# Fitting a minibinder to ATP synthase subunit delta

On ATP synthase subunit delta from Helicobacter hepaticus, a helix and neighboring strands form a hydrophobic patch bordered by charged side chains. A 70-residue helical minibinder was modelled over this surface, mainly through its second helix. Every structure and outcome here was computed, with nothing measured at the bench.

Target sequence: MFNIISKKYTQALVDSGSNLDETLSILKGLSLALKDKRNADIIASPFLSKTQKEQFLLESVGKVDMKLQNFFRLLAQSDRILLIPYISDELERRLLARKKEYAATLTAKESLDTKTLEKIQDSLAKKLGVKLSIKQRLSEVDGIKLSVEDLGIEVSFSKERFSNDLKHHILKAL

Starting binder: SRRARRLKEAAFESLYRFYERIERRAAEGLSEETASKKFTKIAVKYLLIYFSDDEEEIRRYLEEAEAILQ

Predicted structure:
């Protein structure tokens, strides 16, 4: 399961003593590169050995410290280079949490303007006493969902939720 | 404050009325796209109400939500 395995690799990075800010920057660059289908196809190819994929990866990152080189060798030999985007996301979440900064995801059918996003961000940050960075995600579902995964927060006002849950919750005594 | 909490509770008890009013307006000739945009805008106001502790701010967002329906 990608989530569990990615958390184990992320813990290894955290325990390694590498500069985590620099490591995150490198992982983000690799994650962007892996969005290119050509690169993803190379890494997924059954015609390349694990050693060939390792060499491709190490050449792509250039000069990095030995601990990070060994980490990339481990991913390549385990055939897990494609986990890099998930490892990047997990490392970012951990670094934000150390600063009492959390990632919030707002899901809506269409993009909200910057002023509206800032209002939501500021209101939630004030309520929780933390720093937040909001990212938007588009969905086909009418309404809005706001989540902060690392704090276990989810609030939604969707058409589907209203027709199934809101009448029930409103009828309960507060 | 206690008044802000009571106002918020009343607002959420009436929220399904906005849903019903939007659906009625869609049946009266408002396009599905326009109805969806209005619902999203009202949902944003209710999200802001959910996190607010200030009575005056909550009243303002409720007025803005009603104006969006117009």
């Amino acid at each position: 399961m990608f989530n569990i395995i990615s958390k184990k690799y992320t813990q290894a990075l955290v325990d390694s003593g590498s500069n985590l800010d620099e490591t995150l920057s490198i992982l983000k660059g690799l994650s962007l590169a892996l969005k290119d289908k050509r690169n993803a196809d190379i890494i997924a190819s059954p015609f390349l050995s694990k050693t060939q994929k390792e060499q491709f990866l190490l050449e792509s990152v250039g000069k990095v410290d030995m601990k990070l080189q060994n980490f990339f060798r481990l991913l390549a030999q385990s055939d897990r280079i494609l986990l890099i985007p998930y490892i990047s996301d997990e490392l970012e979440r951990r670094l934000l949490a150390r600063k009492k900064e959390y990632a919030a995801t707002l899901t809506a059918k269409e993009s909200l303007d910057t002023k509206t996003l800032e209002k939501i961000q500021d209101s939630l940050a004030k309520k929780l006493g933390v720093k937040l960075s909001i990212k938007q995600r588009l969905s086909e579902v009418d309404g809005i969902k706001l989540s902060v995964e690392d704090l276990g927060i989810e609030v939604s006002f969707s058409k589907e939720r209203f027709s199934n849950d809101l009448k029930h919750h409103i009828l309960k005594a507060l | 404050s206690r008044r802000a909490r009571r106002l918020k509770e009343a607002a959420f008890e009436s929220l399904y009325r906005f849903y019903e009013r939007i659906e009625r307006r869609a049946a009266e000739g408002l396009s599905e796209e326009t109805a969806s945009k209005k619902f999203t805008k009202i949902a944003v106001k209710y999200l802001l109400i959910y996190f607010s502790d200030d009575e005056e701010e909550i009243r303002r967002y409720l007025e803005e939500a009603e104006a969006i329906l117009q």

Each candidate was built on the working design, the best binder up to that point, and compared with it. Residues numbered above 100 belong to the target, and the rest to the binder.

## Y46R and F51L

In the second helix, Y46 rested on the target's F157, and F51 on S123, L124 and L146. With Y46R and F51L introduced, the predicted verdict was improved binding, and both were kept.

R46 touched F157 and F162, while L51 held S123 and L124 but let go of L146. Farther along, S36 gained a hydrogen bond to the target's E110. Shedding two rings may have let the helix settle differently, though neither substitution could be credited alone.

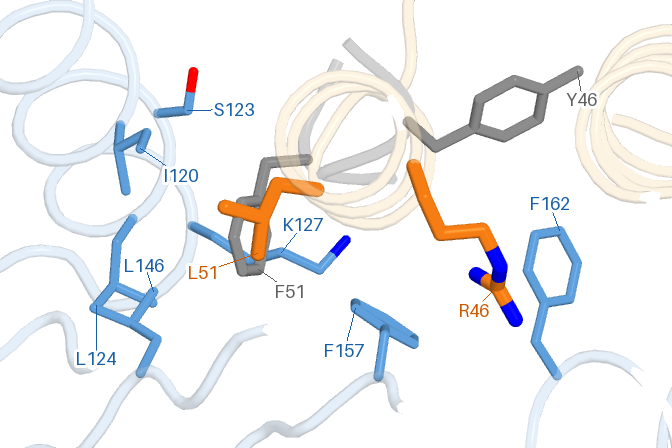
F51L and Y46R near target S123, L124 and F157, with old side chains gray, new ones orange and target residues blue. The close-ups each come from a single predicted structure, whose polar contacts are dashed; the text goes by what most predictions agree on, which may be fewer bonds.

## Y19R and A43S

Y19, in the first helix, lay against the target's F162, and A43, in the second, against I144. Y19R with A43S versus the working design: the predicted advantage went to the working design.

R19 lay against K159 instead, bringing like charges together, and S43 put a polar hydroxyl beside the hydrophobic I144. Either could have been the cost.

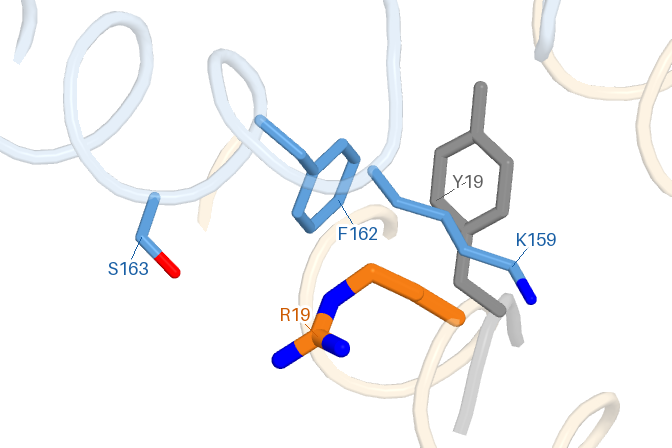
Y19R with target K159, F162 and S163.

## F12Y and F39I

F12, in the first helix, only grazed the target's F162, and F39, in the second, just brushed K159. The candidate carrying F12Y and F39I outperformed the working design in modelled binding and replaced it.

Neither new residue made a lasting target contact, so the contacts did not explain the gain.

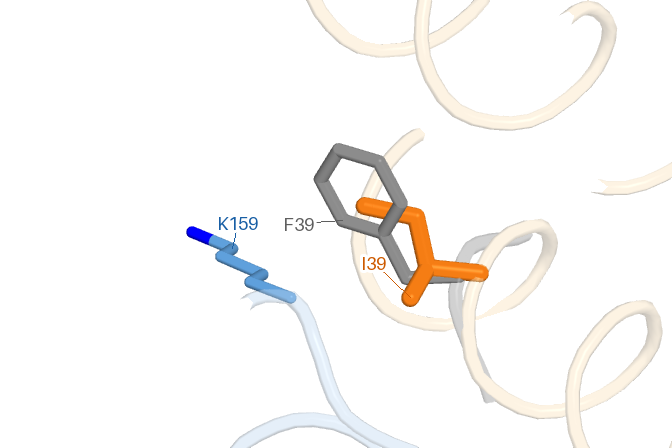
F39I with target K159.

## K37H and L51F

K37 leaned on the target's E110, and L51 on S123 and L124. With K37H and L51F in place, the binder was predicted to fall far short of the working design.

H37 hydrogen-bonded to E110 and F51 regained L146, but S36 lost its hold on E110 and L47 lost I144. The ring at 51 may have displaced the helix, which would fit the first candidate, but removing a positive charge beside E110 could also have mattered.

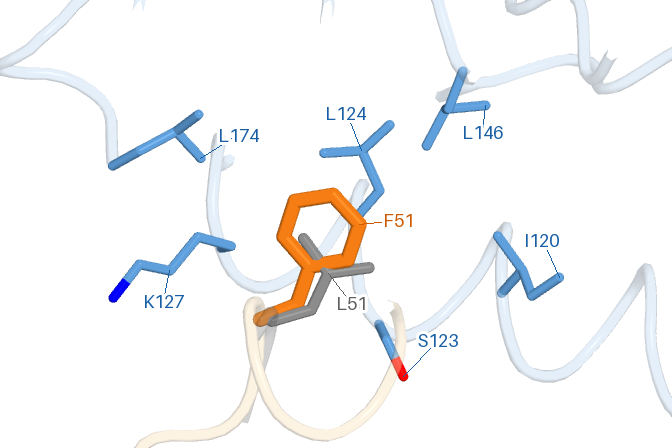
L51F with target S123, L124 and L146.

## R5K and L47V

R5, in the first helix, had no stable target contact, whereas L47 nestled among the target's I120, I144, L146 and F157. R5K and L47V went in, and predicted affinity worsened.

K5 stayed off the target too, while V47 retained only F157. Valine was probably too short to fill this hydrophobic pocket.

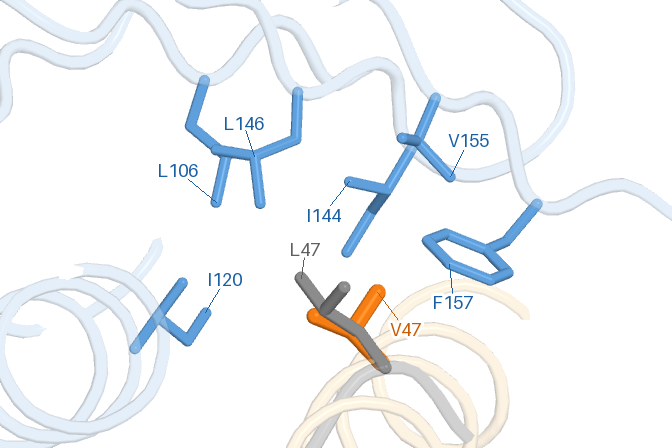
L47V with target I120, I144, L146 and F157.

## Y16N and R46V

Y16, in the first helix, made no consistent contact, and R46 lay on the target's F157. Introducing Y16N and R46V impaired computed binding.

N16 reached F162, and V46 touched both F157 and F162, so the added contacts did not account for the decline. Asparagine and valine both suit helices poorly, which may have contributed.

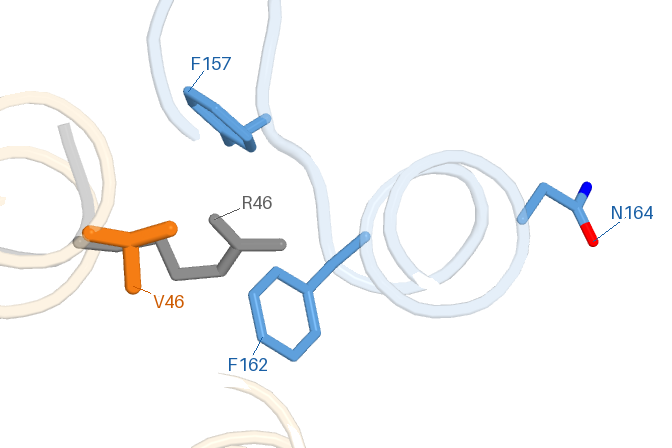
R46V with target F157, F162 and N164.

## K37M and T40M

K37 and T40, a helical turn apart, both met the target's E110. Set against K37M with T40M, the working design kept the predicted advantage.

M37 still touched E110, and M40 spread across A108, E110 and L112. However, S36 switched its hydrogen bond from E110 to K109, and V44 lost I120. This acidic loop position probably preferred polar neighbors to methionines.

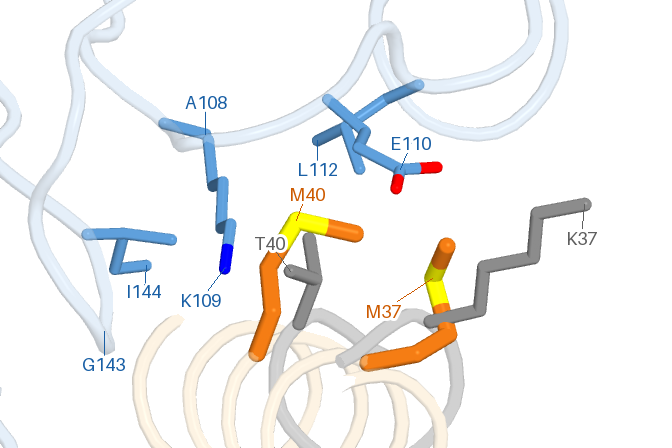
T40M and K37M with target A108, K109, E110 and L112.

## Y50F and D53G

Y50 sat on the target's V155 and F157, and D53, in the loop after the second helix, formed a salt bridge with K127. The binder bearing Y50F and D53G underperformed the working design in the prediction.

The pose shifted, and F50 added L171 and L174, while G53 made no steady contact. Losing the salt bridge and loosening the loop may have outweighed the extra packing.

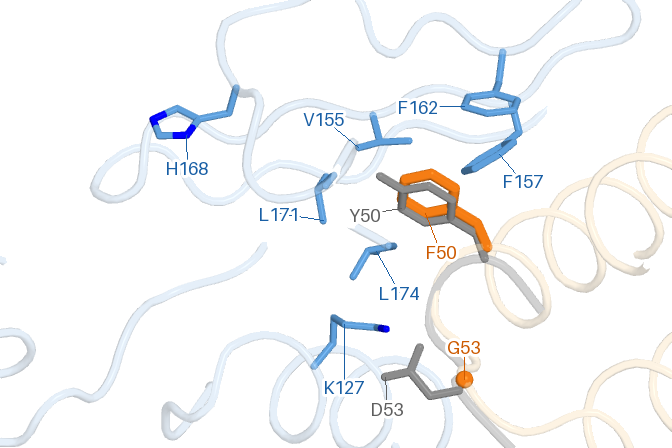
Y50F and D53G with target K127, V155, F157, L171 and L174.

## E23D and A43R

E23, in the first helix, formed a salt bridge with the target's K159, and A43 fitted against G143 and I144. With E23D and A43R in place, the modelled binder appeared weaker than the working design.

D23 preserved the bridge, and R43 made another with D142, but L47 lost I144 and Y19 lost K159. A long arginine where alanine had sat so close may have propped the surfaces apart.

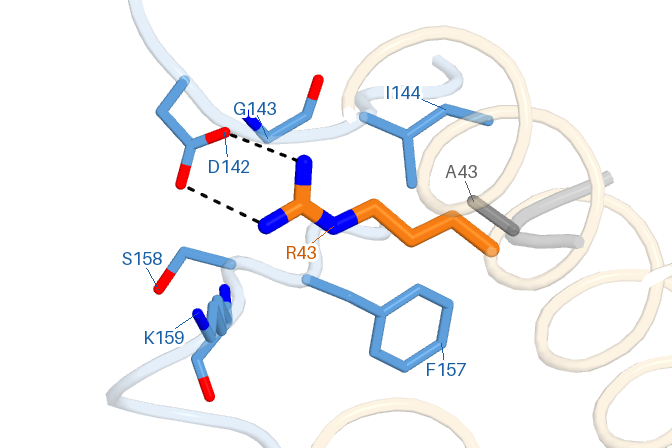
A43R with target D142, G143, I144 and S158.

## T40V and L47R

T40 touched the target's E110, and L47 occupied the pocket of I120, I144, L146 and F157. After T40V and L47R, predicted affinity dropped sharply.

The binder could not be placed reliably, so its contacts were unknown. Forcing a charge into a hydrophobic pocket was the likeliest cause, although T40V was not tested separately.

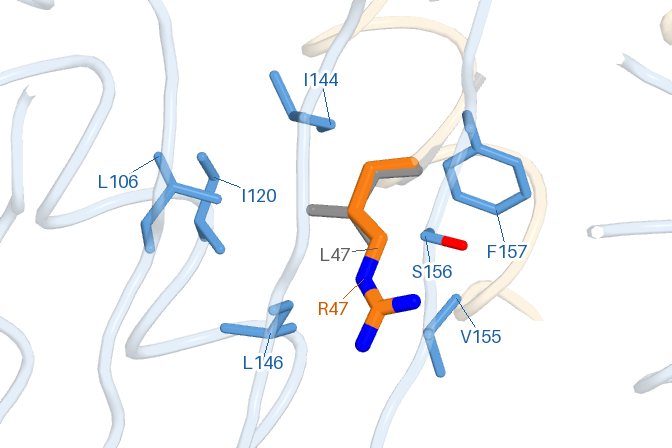
L47R, laid onto the earlier design's pose, with target I120, I144, L146 and F157.

## E23W and L48W

E23 paired with the target's K159, while L48, in the second helix, lay against K119 and I120. With E23W and L48W introduced, the predicted verdict was severe impairment.

No trustworthy pose emerged. Tryptophan at 23 could not form the salt bridge, and at 48 it may have been too bulky to lie against the target's helix.

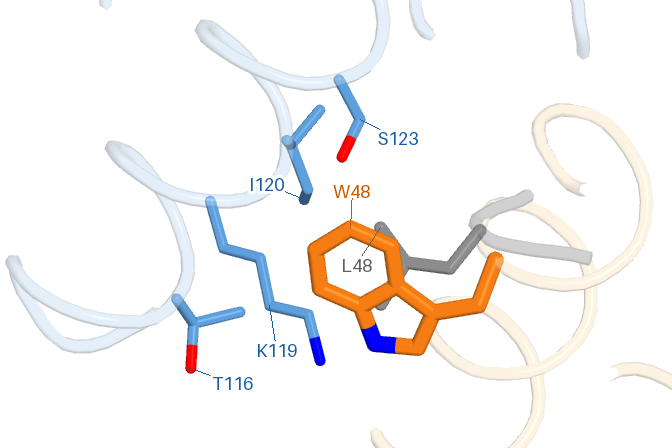
L48W with target T116, K119, I120 and S123.

## S36H and D53W

At opposite ends of the second helix, S36 hydrogen-bonded to the target's E110 and D53 paired with K127. S36H with D53W versus the working design: the working design had a large predicted advantage.

H36 bonded to K109 instead, W53 only skimmed K126 and K127, and V44 lost I120. Giving up both polar anchors probably unsettled the helix between them.

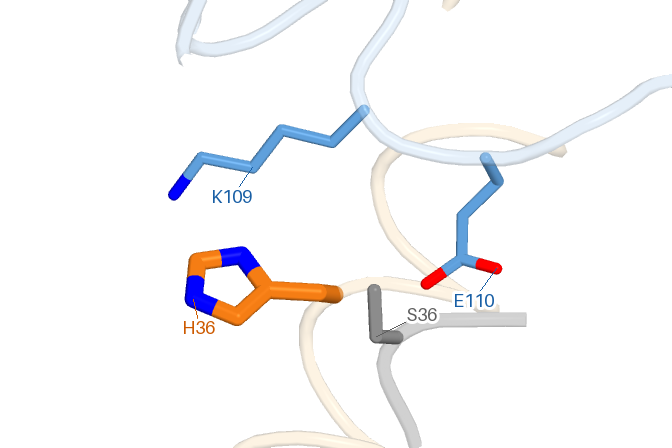
S36H with target K109 and E110.

## L47E and Y61M

L47 filled the target's hydrophobic pocket, and Y61, in the third helix, rested on K119. The candidate carrying L47E and Y61M trailed the working design badly in computed binding.

Its position on the target was uncertain. Together with L47R, this suggested that the pocket tolerated neither charge, though Y61M may have added to the loss.

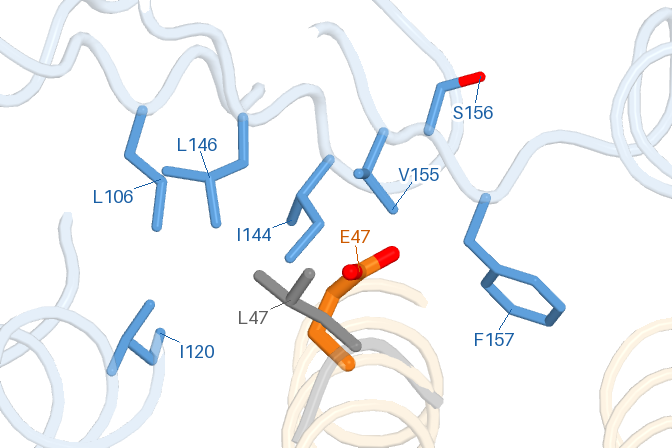
L47E with target I120, I144, L146 and F157.

## Y19R and E23D

Y19 now lay against the target's K159, which also formed a salt bridge with E23. With Y19R and E23D in place, the binder was predicted to outbind the working design, and both were carried forward.

R19 formed a salt bridge with D142, D23 kept the one with K159, and T40 gained L112. Each substitution had earlier lost ground alongside a change at 43, which cast suspicion on A43S and A43R. The two may also have cooperated, since R19 had not found D142 in the earlier design with E23.

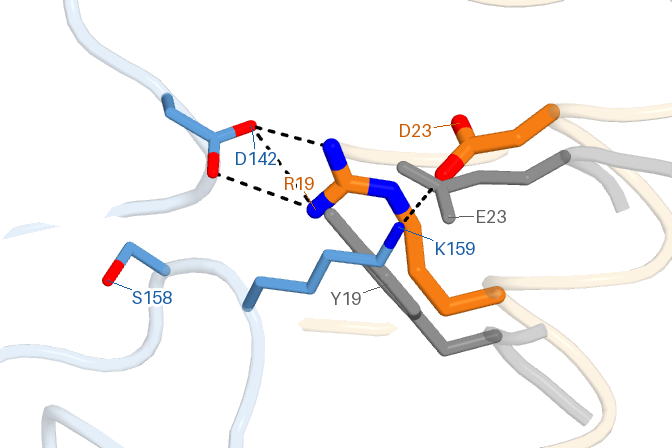
Y19R and E23D with target D142, S158 and K159.

## A43S and R46L

A43 sat against the target's G143 and I144, and R46 against F157. A43S and R46L went in, and predicted affinity declined, leaving the working design unchanged.

S43 kept I144 but lost G143, L46 added F162, and T40 lost L112. As before, serine may have been too polar for this close fit, though the loss of arginine at 46 could also have been responsible.

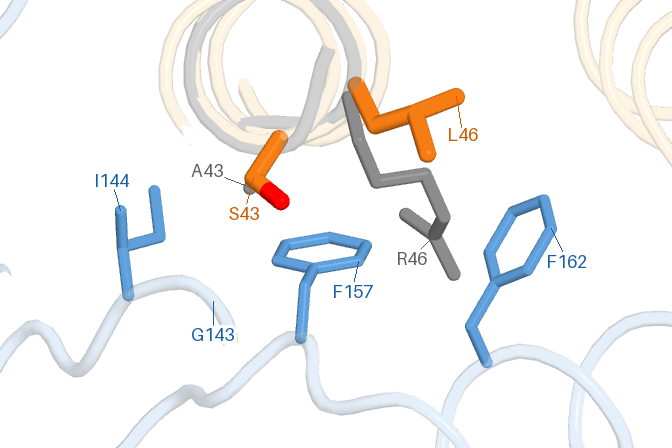
R46L and A43S with target G143, I144, F157 and F162, the old binder laid onto the new pose.

## The resulting design

The best design carried F12Y, Y19R, E23D, F39I, Y46R and F51L. It was predicted to bind far better than the starting binder, with a confidently modelled interface.

Final binder: SRRARRLKEAAYESLYRFRERIDRRAAEGLSEETASKKITKIAVKRLLIYLSDDEEEIRRYLEEAEAILQ

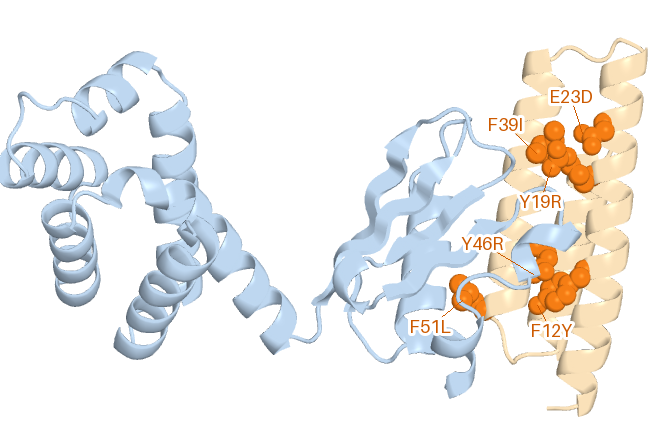
The whole final complex, with the target pale blue, the binder pale orange and side chains that differ from the start as orange spheres.

## What this target wants

The predictions favor a hydrophobic stripe along the binder's second helix, centered on L47 in the target's pocket of I120, I144, L146 and F157. Around it, they favor a small alanine at 43 against G143 and I144, V44 and L48 against I120, Y50 on F157, and leucine rather than phenylalanine at 51. Arginine at 46 featured in better designs than tyrosine, valine or leucine did.

At the rim, they favor complementary polar side chains: S36, K37 and T40 around the target's E110, R19 with D142, D23 with K159, and D53 with K127.

Substitutions came in pairs, so individual blame remains an inference. Still, the predictions argue against a charged or shorter residue at 47, a polar or long one at 43, tryptophan at 23 or 48, and trading the rim's polar anchors for extra packing.